# Changes to a nanobody against a universal stress protein

The target was a universal stress protein from Hyphomicrobiales: MQILAATDFSTRSYRALRRAGLLARACGAELSLVHVVDDDQPPDLVAIETREAERILAEQIAAMAELQSLRSRPMVIVGDPFDGILRTATAVQADLIVRGRTANSFCRMSSSGRQSSA

The starting nanobody, numbered sequentially along its chain, was: DVQLVESGGGSVQAGGSLRLSCAASGRTRSTNYMAWFRQAPGKEREFVVAINRYSGSTSYADSVKGRFTISVDNAKDTVYLQMNSLKPEDTAVYYCAAGLVFMDDDGSWDYWGLGTQVTVSS

Predicted starting complex, target first:
Amino acid sequence: MQILAATDFSTRSYRALRRAGLLARACGAELSLVHVVDDDQPPDLVAIETREAERILAEQIAAMAELQSLRSRPMVIVGDPFDGILRTATAVQADLIVRGRTANSFCRMSSSGRQSSA
Amino acid sequence: DVQLVESGGGSVQAGGSLRLSCAASGRTRSTNYMAWFRQAPGKEREFVVAINRYSGSTSYADSVKGRFTISVDNAKDTVYLQMNSLKPEDTAVYYCAAGLVFMDDDGSWDYWGLGTQVTVSS
Repeated sequence: MQILAATDFSTRSYRALRRAGLLARACGAELSLVHVVDDDQPPDLVAIETREAERILAEQIAAMAELQSLRSRPMVIVGDPFDGILRTATAVQADLIVRGRTANSFCRMSSSGRQSSA
Repeated sequence: DVQLVESGGGSVQAGGSLRLSCAASGRTRSTNYMAWFRQAPGKEREFVVAINRYSGSTSYADSVKGRFTISVDNAKDTVYLQMNSLKPEDTAVYYCAAGLVFMDDDGSWDYWGLGTQVTVSS
């Protein structure tokens, strides 16, 4: 099972990353984390933001207790933010995309299939 | 789609140098990482090096660290591999790869070139 969590480095997305980590642990899933740098910008700014995003994402992963026992894959890609998340989900064959509230229901439902709500 | 064409392969004596090029064409902005893989006779294709074409961040296989250097020219959509201090063990077909994400196995890369032969004689 593959979970993709998208972050824009906001407080809300940081909480979503922690939740994604808890879900991955509970489901025995692999976790990929993506930040998309908007490519509608000057090339020099895109390069700077990509390097900064790589650093920030690594620091957040290192600081999150929820991720310490997981093999997580941090990724920074350049593209259109919405399309970039979808294309990344395809590339890693994600079963679930986390962007805030969406993740809370998928893992509980799909991992059980026939089970009543838990 | 993206097309990748490698060049610069050839024969060289041990201790020599070669510079490989991989020219990308097509929808190249759909790829974020470029890499080199190699396959020696009778062996599986193995990872050599990758670069995030936007940040310049690189990852090298241990066997080539300090000898090989990857670089990218985004204006030309071309990646280069400078190979120094070549050894007979570096003899292989070298493949250029491109993709949205980085993985050090060959199963996750979207586009591949046809390869260029590098032969290092002792």

Nothing was measured in the laboratory; all structures and effects on binding were computed predictions.

1. The first variant, L100F+M103L, changed two CDR3 residues: L100, which lay against target I77 and R87, and M103, which touched target R73. The pair was predicted to be advantageous, and the variant became the template for further changes. Both new residues kept the old partners, while F100 also reached target G84 and binder Y54 gained target V46. The broader ring may have covered this surface better, although neither change was tried alone.

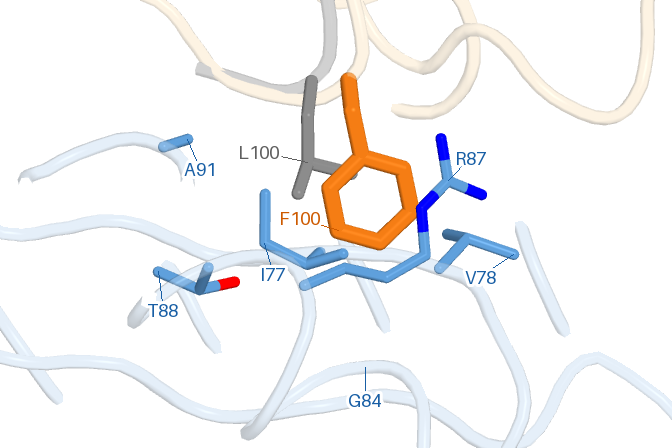
L100F, with the old side chain gray, the new one orange, and target residues including I77, G84 and R87 blue. In every panel, a dashed line is a polar contact in that particular model; the text counts only contacts that most of the models share.

2. N32P+S55A altered CDR1 and CDR2. N32 had touched target I77 and V78 and hydrogen-bonded to the V78 backbone; S55 had rested on target T50 and R51 and hydrogen-bonded to target E54. The combination was predicted to be severely damaging. No reliable binding arrangement emerged, perhaps because neither new side chain could form hydrogen bonds.

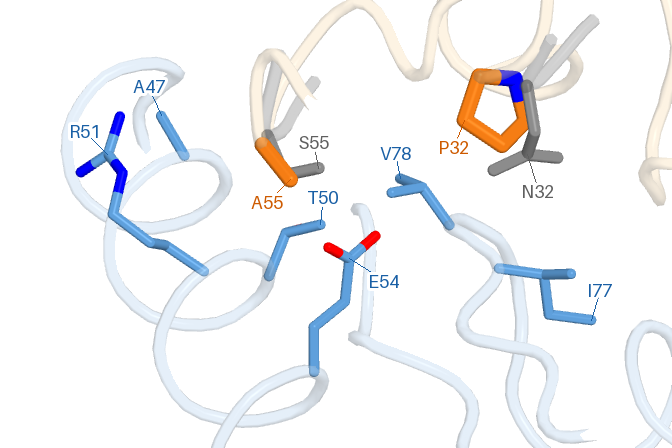
N32P+S55A beside target T50, R51, E54, I77 and V78.

3. S30E replaced a CDR1 serine that only grazed target R87. It was predicted to be tolerated, with no appreciable gain, and the template kept serine. E30 formed a salt bridge with that arginine, but the cost of drawing both charges out of water may have cancelled the benefit.

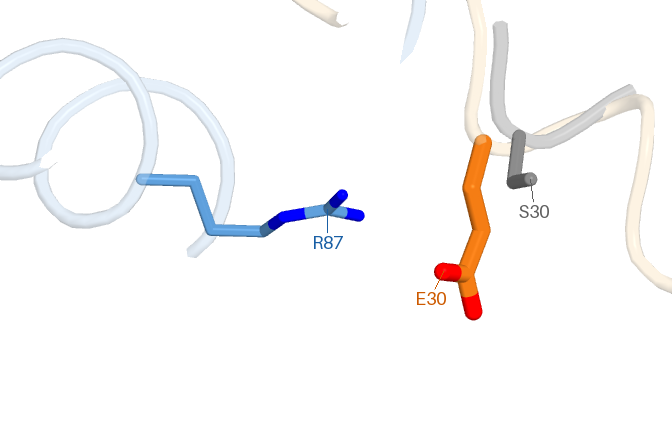
S30E beside target R87.

4. In N52K, lysine took the place of a CDR2 asparagine hydrogen-bonded to target E54. This single change was predicted to be highly damaging, and the nanobody could not be placed with confidence. Although lysine offered a complementary charge, it was probably too long for a site that accommodated a short amide.

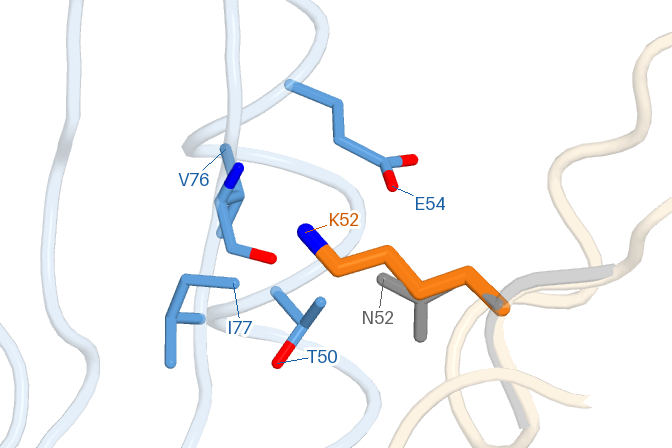
N52K laid onto the template's pose, near target T50, E54, V76 and I77.

5. N32V+S55E+V101M changed the asparagine bonded to the target V78 backbone, the serine bonded to target E54, and a CDR3 valine nestled against target M75, T88 and A91. The predicted effect was severely damaging, with no dependable pose. A lost hydrogen bond, repulsion between glutamates and crowding by methionine were all plausible causes.

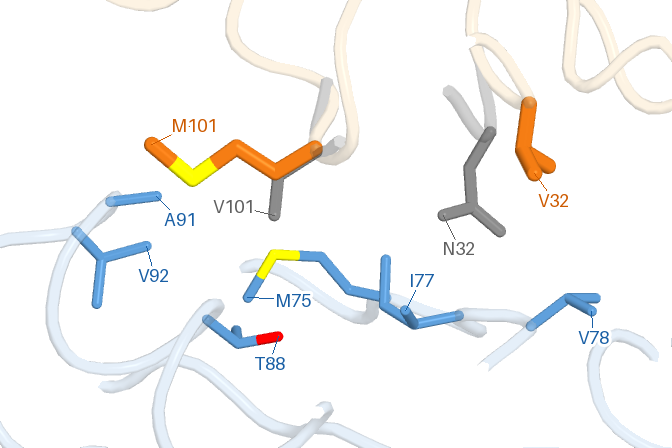
N32V+V101M laid onto the template's pose, with target M75, V78, T88 and A91.

6. D104E lengthened an acidic CDR3 side chain that had no persistent contact with the target. The change was predicted to be advantageous and entered the template. E104 had no steady partner either, so the contacts did not explain the gain.

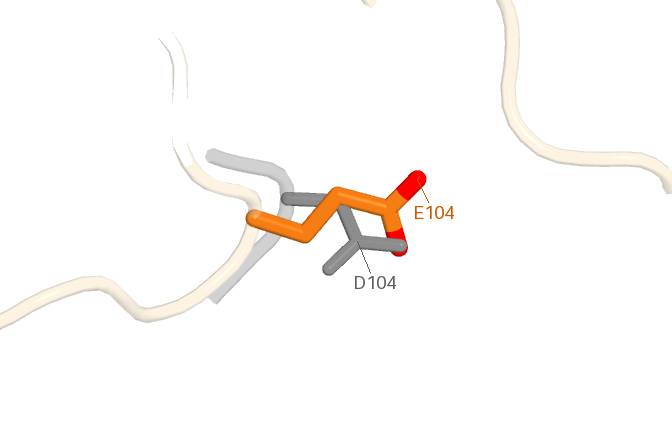
D104E, with no target residue near enough to be drawn.

7. N32D+Y33K put charges on two CDR1 neighbours. N32 had bonded to the target V78 backbone, whereas Y33 only brushed target V76 and I77. Together they were predicted to be strongly damaging, and the complex became uncertain. Unlike asparagine, aspartate has no side-chain hydrogen to donate, and either charge may have been costly beside these nonpolar target residues.

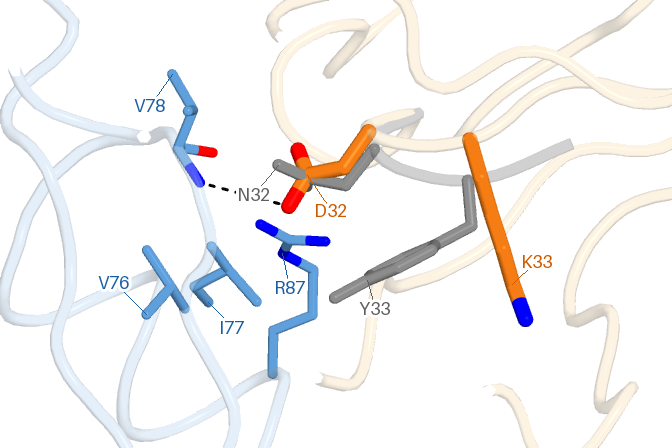
N32D+Y33K near target V76, I77, V78 and R87.

8. S55D changed only the serine that sat against target T50 and R51 and bonded to target E54. It was predicted to be severely damaging, leaving no trustworthy pose. The larger, negatively charged aspartate probably repelled target E54, and nearby target R51 apparently did not compensate.

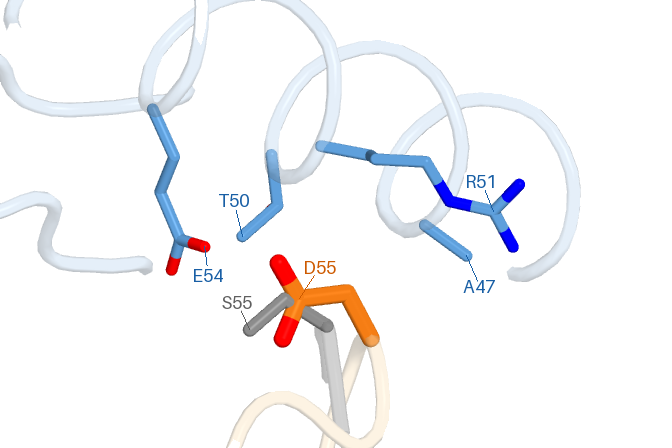
S55D beside target A47, T50, R51 and E54.

9. Y54N+F100L+L103V made three side chains smaller. Binder Y54 had covered target V46, T50 and V78; F100 had met target I77, G84 and R87; and L103 had touched target R73 and V92. In the prediction this was highly damaging, and no binding mode was established. Loss of nonpolar contact was a likely cause, though the starting design had formed a modelled interface with L100.

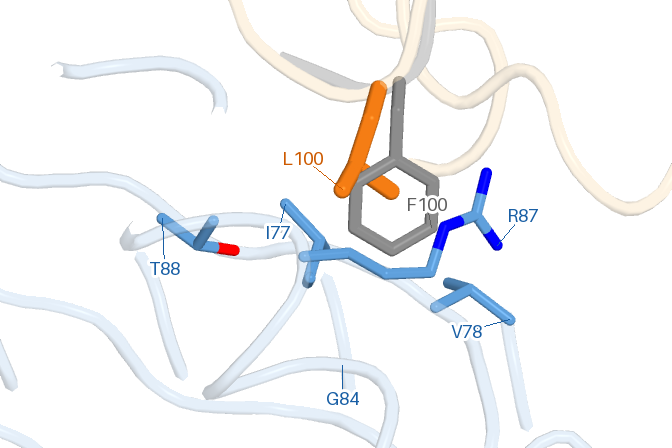
F100L among target I77, V78, G84, R87 and T88.

10. Y54K+S57N+V101I replaced the tyrosine lying on target V46, T50 and V78, a serine hydrogen-bonded to target E54, and the valine touching target M75, I77, T88 and A91. The set was predicted to be very damaging and gave no convincing complex. Losing the ring or enlarging either small residue could have spoiled the fit.

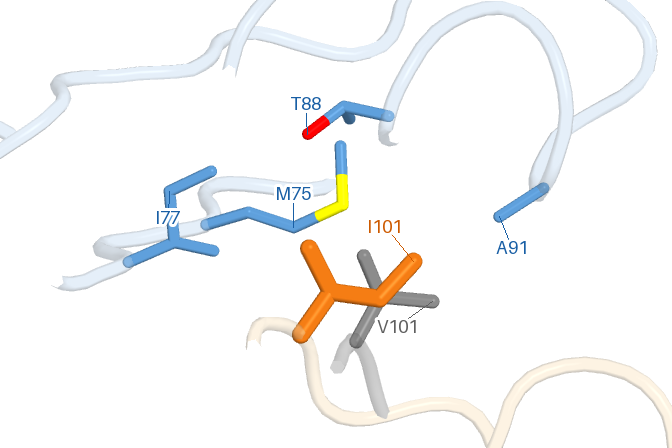
V101I among target M75, I77, T88 and A91.

11. S30G+S55P removed two serines, the first in slight contact with target R87, the second against target T50, R51 and E54. A severely damaging effect was predicted, with the nanobody's position unresolved. Proline lacks both a hydroxyl and a backbone NH, and its ring may have distorted CDR2, although a contribution from G30 could not be excluded.

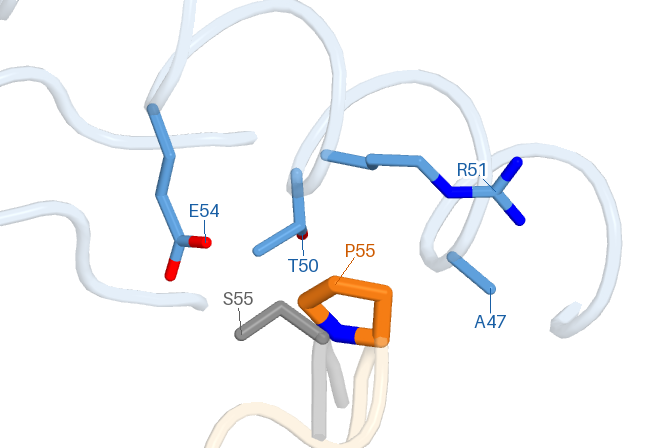
S55P beside target A47, T50, R51 and E54.

12. In T31V+Y54W+S55G, the CDR1 threonine had no steady partner, the tyrosine had touched target V46, T50 and V78, and the serine had bonded to target E54. The variant was predicted to be advantageous and became the template. V31 made no lasting contact, W54 kept the tyrosine's partners, and G55 only skimmed the target helix. Elsewhere, binder Y33 bonded to the target V76 backbone, while target E54 gained packing from binder N52 and a backbone hydrogen bond with binder S57. The larger ring or a resettled loop may have outweighed the lost hydroxyl.

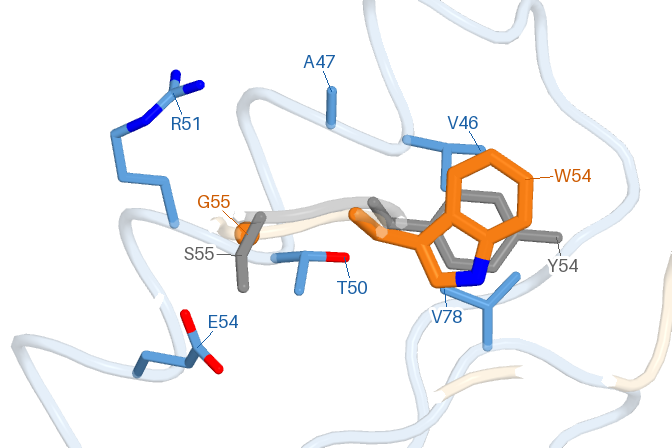
Y54W+S55G with target V46, T50, R51, E54 and V78.

13. N52M+F100E+V101R changed the asparagine now bonded to both target E54 and the target V76 backbone, the ring on target I77, G84 and R87, and the valine on target M75, T88 and A91. This was predicted to be strongly damaging, and no reliable pose remained. Methionine could not reproduce the amide's bonds, and the new charges probably suited the largely nonpolar patch poorly.

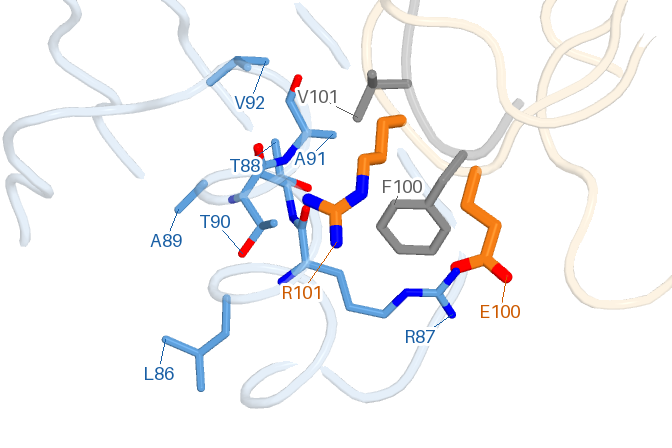
F100E+V101R laid onto the template's pose, near target R87, T88, A91 and V92.

14. G55P+S57T replaced the glycine lightly touching target A47, T50, R51 and E54, and the serine bonded to that same glutamate. The pair was predicted to be highly damaging, with no secure placement. As in variant 11, proline may have strained the loop, though threonine's extra methyl could also have interfered.

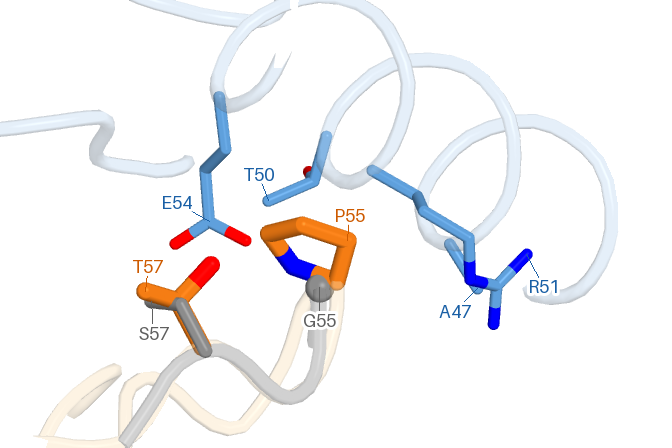
G55P+S57T laid onto the template's pose, beside target A47, T50, R51 and E54.

15. N52G+G56A+F100Y altered the asparagine bridging target E54 and V76, a glycine grazing target E54, and the phenylalanine on target I77, G84 and R87. The predicted result was severely damaging. G52 had no stable contact, A56 made a backbone hydrogen bond with target E54, and Y100 kept target I77 and R87 but lost G84. Removal of the amide was a likely cause, consistent with the other replacements of N52, but was not isolated here.

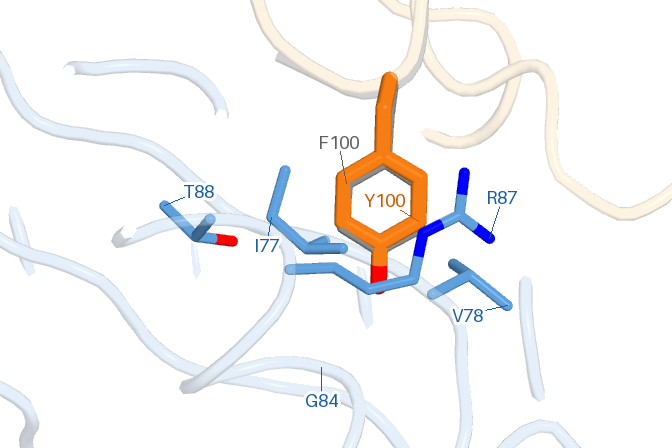
F100Y among target I77, V78, G84, R87 and T88.

16. Y33F+G55S+D106S changed the tyrosine bonded to the target V76 backbone, the glycine skimming the target helix, and a CDR3 aspartate without a steady partner. The combination was predicted to be advantageous and was retained. The restored S55 rested on target T50 and R51, with a backbone hydrogen bond to R51 and another hydrogen bond to target E54. F33 only brushed target V76 and I77, S106 had no steady contact, and the extra contacts that binder N52 and S57 had gained in variant 12 disappeared. The bonds from S55 may have repaid these losses, but its share could not be separated.

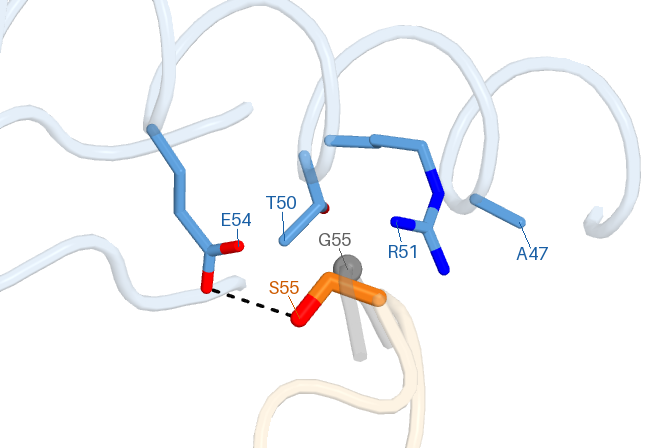
G55S beside target A47, T50, R51 and E54.

Variant 16 was the best design overall, predicted to be far better than the start and with a confidently modelled interface. It carried T31V+Y33F+Y54W+L100F+M103L+D104E+D106S, and its sequence was: DVQLVESGGGSVQAGGSLRLSCAASGRTRSVNFMAWFRQAPGKEREFVVAINRWSGSTSYADSVKGRFTISVDNAKDTVYLQMNSLKPEDTAVYYCAAGFVFLEDSGSWDYWGLGTQVTVSS

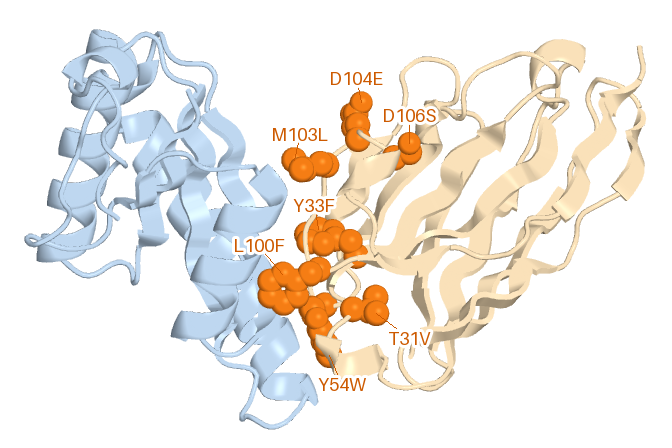
The whole final complex, with the target pale blue, the binder pale orange, and side chains that differ from the start as orange spheres.

Against this target, the predictions favored short, neutral hydrogen-bonding side chains around target E54 and along the strand bearing target V76 and V78. Binder N52, S55 and S57 all bonded to the glutamate, while N32 and N52 bonded to the strand's backbone. Every variant that replaced either asparagine fared far worse, although only N52K was tried alone. Binder position 55 accepted serine or glycine.

Around these bonds, the predictions favored nonpolar packing: an aromatic ring at binder position 54 over target V46, T50 and V78; phenylalanine at 100 on target I77, G84 and R87; valine at 101 against target M75, T88 and A91; and leucine at 103 beside target R73 and V92. These preferences rested on combined changes.

The clearest things to avoid were lysine at binder position 52 and aspartate at 55. With less certainty, the predictions also disfavored proline at 55 and charges at 32, 33, 54, 100 or 101. Even the salt bridge from binder position 30 to target R87 brought no predicted gain, suggesting that fit and well-placed hydrogen bonds mattered more here than added charge.